Side-chain replacements in a nanobody designed against a putative thioesterase

The starting design was a nanobody (VHH) of 113 residues that had no well-defined position on its target, a putative thioesterase from Eubacteriales. Everything said here about structures and binding comes from computational prediction, and none of it was measured.

Target sequence, possibly one domain of the protein: MSKWYHEKHIVEFNECDPSKTVYNSKYFVWFENSRFAIAEQVQLSSYVEKIAREQGDSIIFPVLEAECKFLLPIPMGTHLILRTKLEKPKAAKLVFKHIATGEFDGKEYAVATTTVGVLSAKNGLHMSLDDNFKKLINDYLES

Starting nanobody: DVQLQASGGGSVQAGGSLRLSCVASQNVSNFKSTGWYRQVPGSQRERVALIMRSNIMYAGSVEGRFTISRDNAKNSIYLQMNNLKPEDSAVYYCRAFLGPFYWGQGTQVTVSS

Residues are numbered sequentially along each chain, not by an antibody scheme. Each step made one or more replacements in the parent, the best design up to that point, and was compared with it.

Step 1 changed serine 54 to glycine in CDR2, and arginine 95 to glutamate and phenylalanine 97 to serine in CDR3. With the parent's position uncertain, no contacts could be assigned to these residues. The variant ranked lower and was dropped. Its position was also uncertain, leaving no structural explanation.

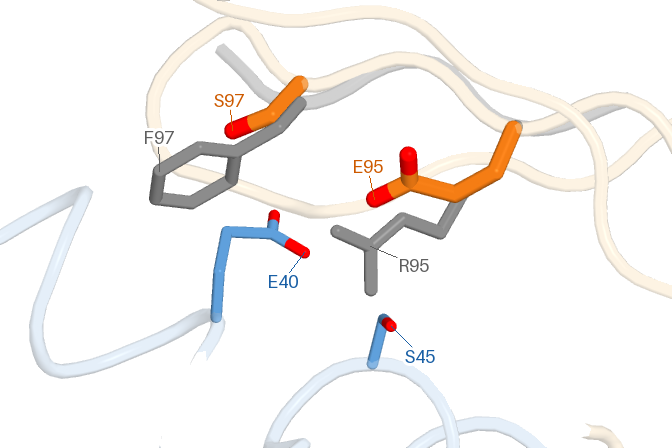
Arginine 95 to glutamate and phenylalanine 97 to serine near target Glu40 and Ser45, with old side chains gray, new ones orange and target residues blue. The close-ups each come from a single predicted structure, whose polar contacts are dashed; the discussion ignores those that don't recur across predictions.

Step 2 changed leucine 50 to phenylalanine in CDR2, again at a residue with no assignable contacts. This scored below the parent and was discarded. The larger, aromatic side chain brought no reliable placement, so the cause remained unclear.

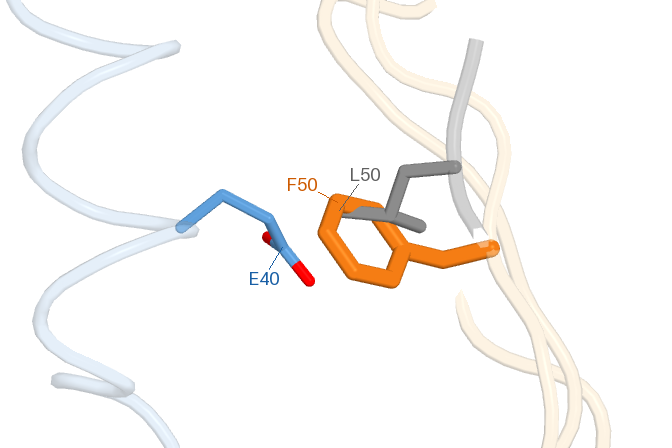
Leucine 50 to phenylalanine, shown with target Glu40.

Step 3 changed phenylalanine 101 to tyrosine in CDR3, where the phenylalanine had no known partner. The result was a predicted gain, and the variant became the parent. The nanobody now took up a defined position, with its Tyr101 against Ser45 in a target helix. The added hydroxyl probably suited this polar surface, while the ring was still available for packing.

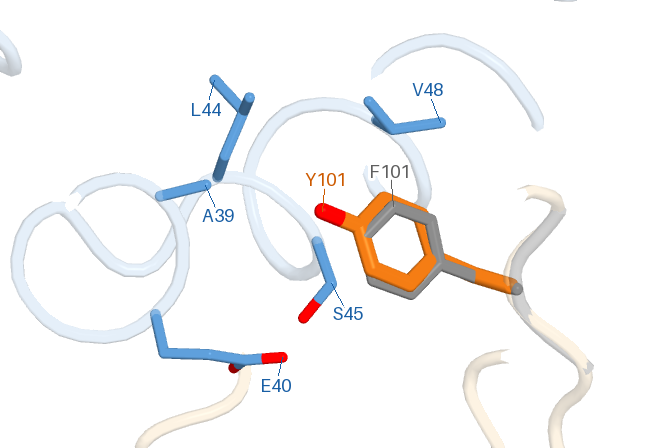
Phenylalanine 101 to tyrosine, superimposed among target Ala39, Glu40, Leu44, Ser45 and Val48.

Step 4 changed lysine 32 to histidine in CDR1, along with phenylalanine 97 to leucine and tyrosine 101 to histidine. Lys32 and Phe97 had both rested on the target's Phe36, and Tyr101 on its Ser45. The variant scored far below the parent, which was retained. It no longer had a dependable position on the target. Disturbing the packing at two sites at once may have been responsible, but the individual effects could not be separated.

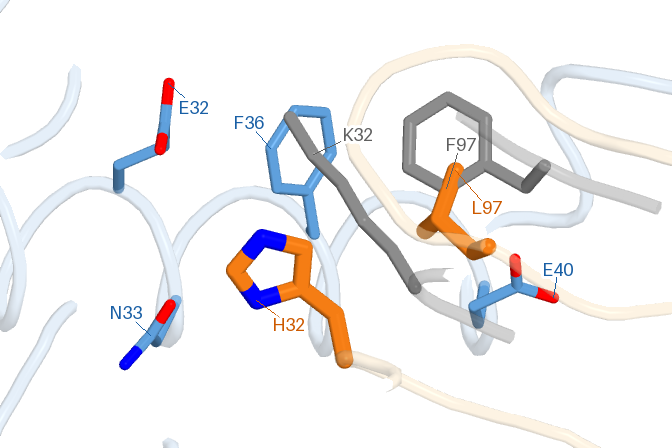
Lysine 32 to histidine and phenylalanine 97 to leucine, with target Glu32, Asn33, Phe36 and Glu40.

Step 5 changed arginine 53 to lysine in CDR2. The arginine had formed a salt bridge with Glu7, on a target strand, and lain against the target's Asn33. The variant was predicted to bind more weakly and was set aside. Its placement became uncertain even though the charge was preserved. This suggested that the site needed arginine's reach and flat guanidinium group, which can pack and donate several hydrogen bonds at once.

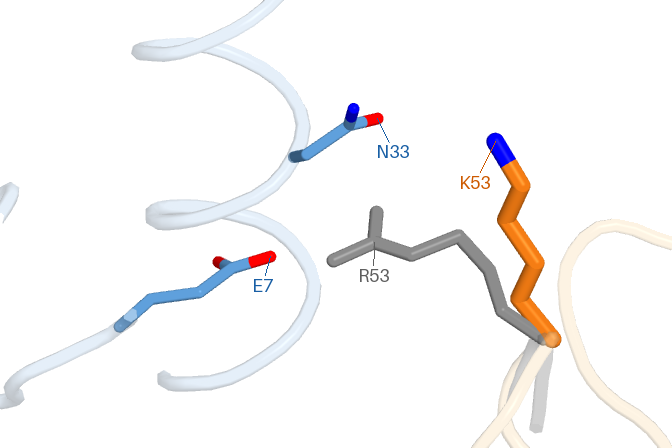
Arginine 53 to lysine, superimposed beside target Glu7 and Asn33.

Step 6 changed lysine 32 to arginine and, in CDR2, methionine 52 to leucine and methionine 57 to aspartate. Lys32 had lain on the target's Phe36, Met52 had covered its Ala37 and Glu40, and Met57 had only grazed its Gln41. The combination ranked higher, and all three replacements were carried forward. Arg32 stayed on Phe36 and added a salt bridge to the target's Glu32. Leu52 sat against target Glu40 and Gln41 and made a backbone hydrogen bond to Tyr5, while Asp57 remained marginal.

Elsewhere, the nanobody's Ser33, Arg47 and Asn55 gained contacts with target Glu40, the Gln41 backbone and Tyr5, respectively. Its framework residue Tyr37 lost a hydrogen bond to Glu40, and Arg45 lost contact with target Ser46 and Glu49. The new salt bridge and closer engagement of the strand plausibly helped, although no single replacement could be credited.

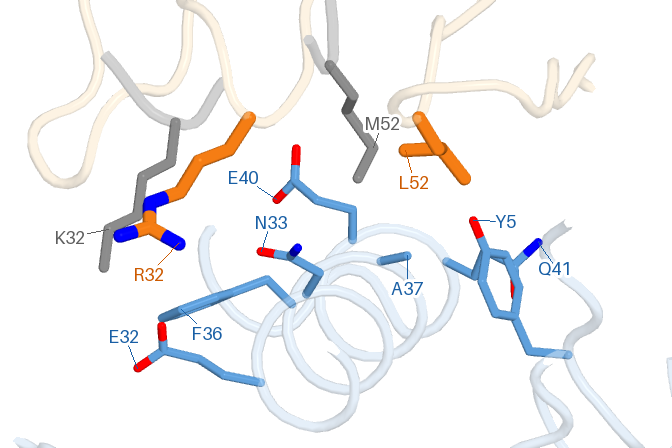
Methionine 52 to leucine and lysine 32 to arginine, with target Tyr5, Glu32, Asn33, Phe36, Ala37, Glu40 and Gln41.

Step 7 changed valine 28 to isoleucine and threonine 34 to isoleucine in CDR1, and glycine 99 to arginine in CDR3. None had touched the target consistently. A predicted loss followed, and the parent stood. The new side chains also found no lasting partners, while the nanobody's Arg32 gained a hydrogen bond to target Asn33 and Tyr101 gained packing on Glu40. The contacts therefore did not explain the loss.

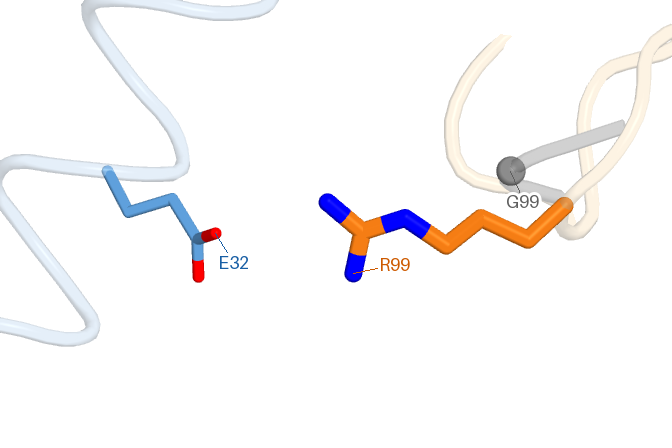
Glycine 99 to arginine, shown with target Glu32.

Step 8 changed serine 29 to threonine, at a CDR1 position without persistent target contact. The variant scored about level with the parent and was not adopted. Threonine likewise stayed clear of the target, so its extra methyl group presumably had little to act on.

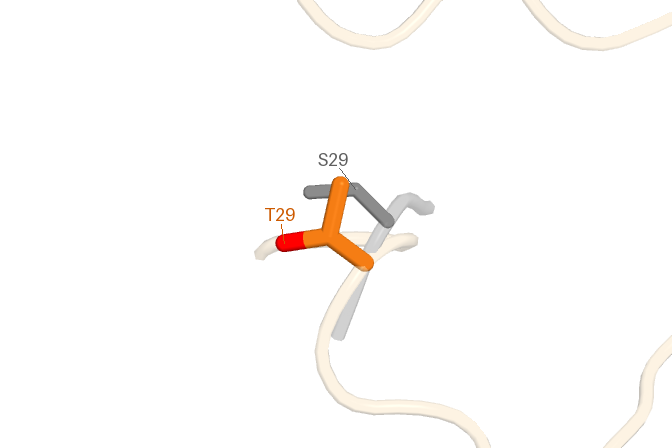
Serine 29 to threonine, with no target residue near enough to draw.

Step 9 changed phenylalanine 97 to tyrosine. The phenylalanine had packed against the target's Phe36 and Glu40. This variant ranked lower and was dropped. Tyr97 kept Phe36 but lost Glu40, and the salt bridge from the nanobody's Arg32 to target Glu32 disappeared, although Asp57 gained a hydrogen bond to target Gln41. The hydroxyl may have upset the close fit of Phe97 and Arg32 around their shared partner, Phe36.

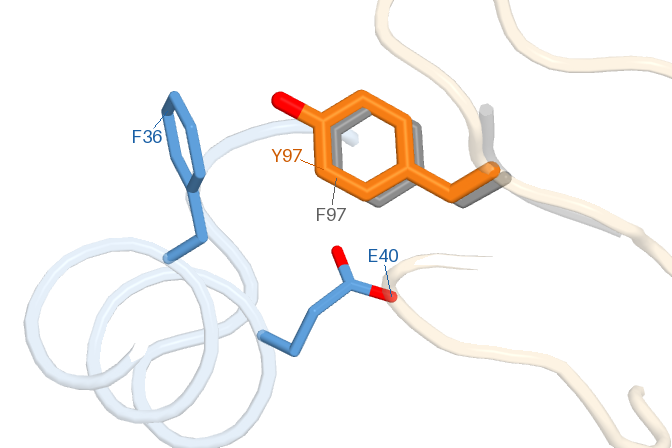
Phenylalanine 97 to tyrosine, with target Phe36 and Glu40.

Step 10 changed asparagine 30 to serine in CDR1, where the asparagine had no regular partner on the target. The ranking was essentially unchanged, and the parent was kept. Serine made no stable contact either, consistent with a position outside the interface.

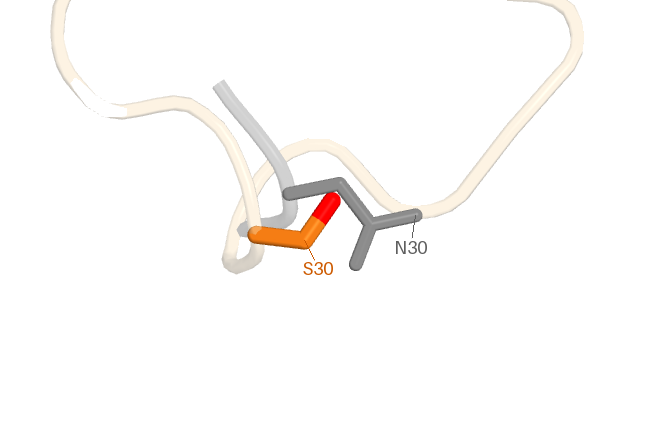
Asparagine 30 to serine, with no target residue within drawing range.

Step 11 changed arginine 53 to tyrosine, phenylalanine 97 to tyrosine and tyrosine 101 to glutamate. Arg53 had engaged the target's Glu7 and Asn33, and Phe97 its Phe36 and Glu40. Tyr101 had hydrogen-bonded to Glu40 and rested on Ser45. The predicted loss was large, and the variant was discarded. No reliable placement remained. Removing a salt bridge and introducing a negative charge near Glu40 were both plausible causes, added to a replacement at 97 that had already been unfavorable alone.

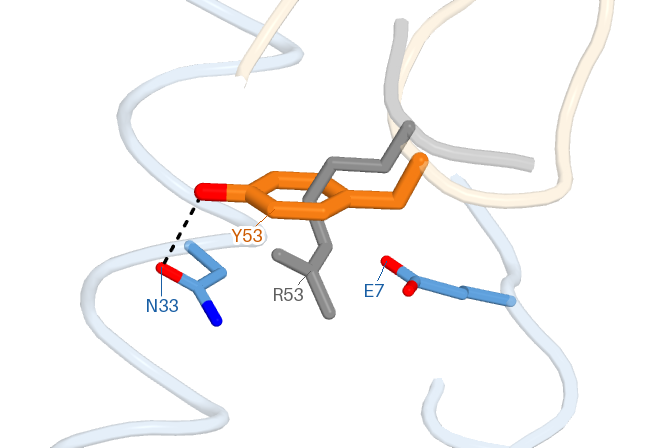
Arginine 53 to tyrosine, with target Glu7 and Asn33.

Step 12 changed arginine 32 to tyrosine and, in CDR2, serine 54 to glutamine and asparagine 55 to threonine. Arg32 had paired with the target's Glu32 and lain on Phe36. Ser54 had brushed target Glu7 and Lys8, and Asn55 had hydrogen-bonded to Tyr5 and the His6 backbone. The variant scored below the parent and was not kept. Tyr32 held only Phe36, Gln54 and Thr55 had no consistent contacts, and the nanobody shifted. Its Tyr37 and Arg45 recovered the contacts lost in step 6, while Ser33, Arg47 and Leu52 gave up those they had gained with Glu40, Gln41 and Tyr5. The recovery apparently could not offset losing the salt bridge and the hydrogen bonds to the strand.

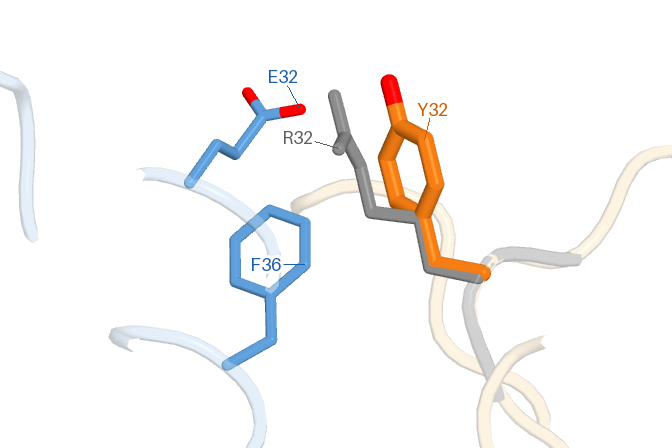
Arginine 32 to tyrosine, superimposed beside target Glu32 and Phe36.

Step 13 changed tyrosine 101 to histidine alone, at the residue that contacted target Glu40 and Ser45. Weaker binding was predicted, so tyrosine stayed. His101 instead packed against and hydrogen-bonded to the target's Glu49. The nanobody's Arg47, Leu50 and Leu52 gained contacts with target Gln43, Glu40 and Ala37, respectively, without making up the difference. Tyrosine seemed to supply both the ring and the long polar reach to Glu40, a combination that histidine and phenylalanine lacked.

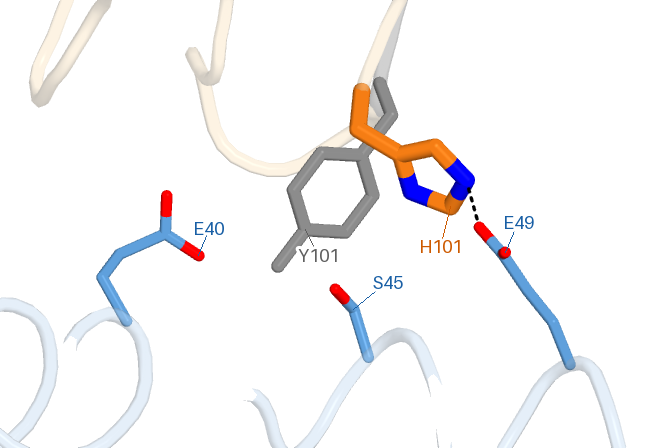
Tyrosine 101 to histidine, with target Glu40, Ser45 and Glu49.

Step 14 changed arginine 53 to glycine, removing the side chain that paired with target Glu7 and lay on Asn33. The variant ranked far lower, and arginine was retained. Gly53 made only glancing contact with Glu7. The nanobody's Ser54 gained a backbone hydrogen bond to that glutamate, but Phe97 lost its packing on target Glu40. Together with the lysine result, this pointed to Arg53 as an anchor that depended on both charge and shape.

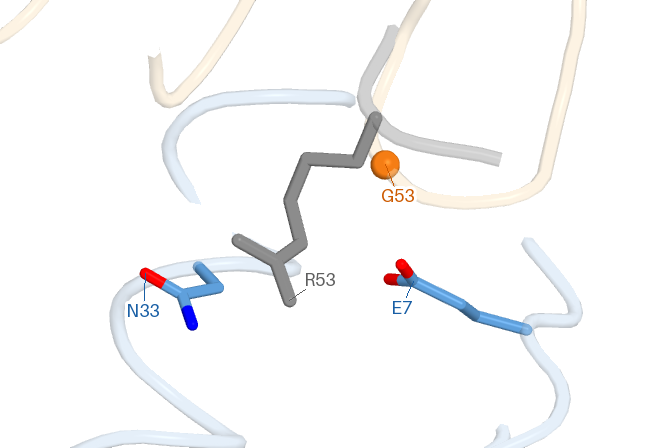
Arginine 53 to glycine, with target Glu7 and Asn33.

Step 15 changed arginine 95 to leucine. The arginine had formed a salt bridge with the target's Glu40 and a hydrogen bond to its Ser45. The variant was predicted to bind much more tightly and became the parent. Leu95 packed against Ser45. The nanobody's Tyr37 now hydrogen-bonded to the side chain and backbone of Glu40, and Arg32 to target Asn33, while Ser33 lost contact with Glu40 and Arg47 its bond to the Gln41 backbone. Burying a bulky, charged arginine may have cost more than its salt bridge returned, whereas a compact leucine left Glu40 accessible to Tyr37.

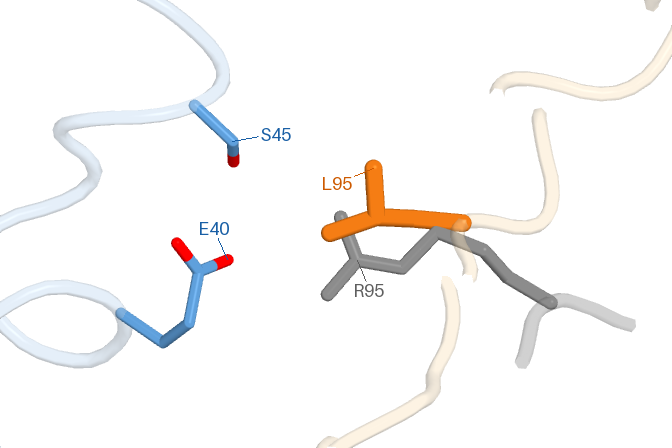
Arginine 95 to leucine, with target Glu40 and Ser45.

Step 16 changed leucine 52 to tryptophan, serine 54 to aspartate and leucine 95 to isoleucine. Leu52 had rested on target Ala37 and Gln41, Ser54 had hydrogen-bonded to Glu7, and Leu95 had lain against Ser45. The variant scored far below the parent and was dropped. Its position on the target became uncertain. Tryptophan may have been too large, aspartate may have repelled Glu7, or isoleucine's branching may have fitted poorly; none was tested alone.

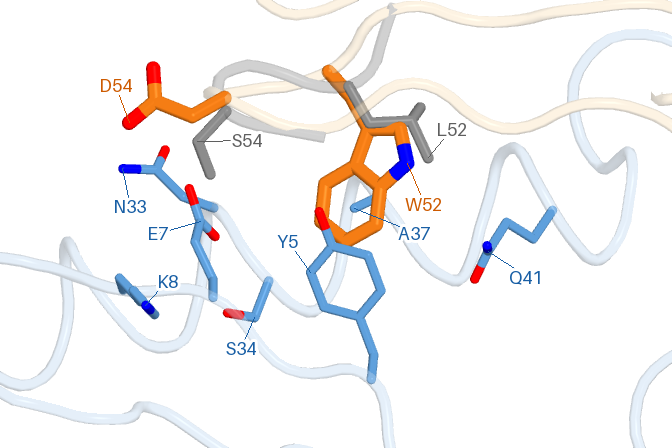
Leucine 52 to tryptophan and serine 54 to aspartate, superimposed among target Tyr5, Glu7, Lys8, Asn33, Ser34, Ala37 and Gln41.

The design from step 15 was the best overall, ranking far above the start with a confidently predicted interface. It carried Arg32, Leu52, Asp57, Leu95 and Tyr101 in place of the original residues.

Final nanobody: DVQLQASGGGSVQAGGSLRLSCVASQNVSNFRSTGWYRQVPGSQRERVALILRSNIDYAGSVEGRFTISRDNAKNSIYLQMNNLKPEDSAVYYCLAFLGPYYWGQGTQVTVSS

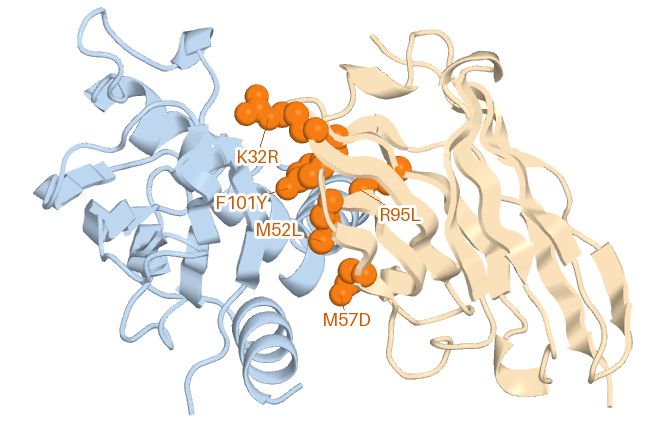
The whole final complex, with the target pale blue, the nanobody pale orange and side chains that differ from the start as orange spheres.

The predictions favored a binder that covered the target's glutamate-rich helical surface from Glu32 to Lys50 and the strand from Tyr5 to Glu7. They favored arginine at nanobody position 53 for target Glu7, phenylalanine at 97 against Phe36, leucine at 95 against Ser45, and tyrosine at 101 for Glu40, Ser45 and Val48. Support came only from combined replacements for arginine at 32 opposite target Glu32, leucine at 52 over Ala37, and the small polar Ser54, Asn55 and Asp57 facing Glu7, Tyr5 and Gln41, respectively. The unvaried framework also contributed, with Tyr37 bonding to target Glu40 and Ser45, Gln44 to Asn132, Arg45 to Glu49 and Arg47 to Gln43, and Trp103 packing on Ser45 and Glu49.

The modelled outcomes argued against lysine or glycine at 53, tyrosine at 97, phenylalanine at 50 and histidine at 101, and, less directly, against acidic residues facing the target's Glu7 or Glu40. Conservative replacements at 29 and 30 offered nothing. Despite the acidic surface, the predictions did not favor positive charge everywhere: at position 95, a compact nonpolar leucine was strongly preferred to an arginine that made a salt bridge.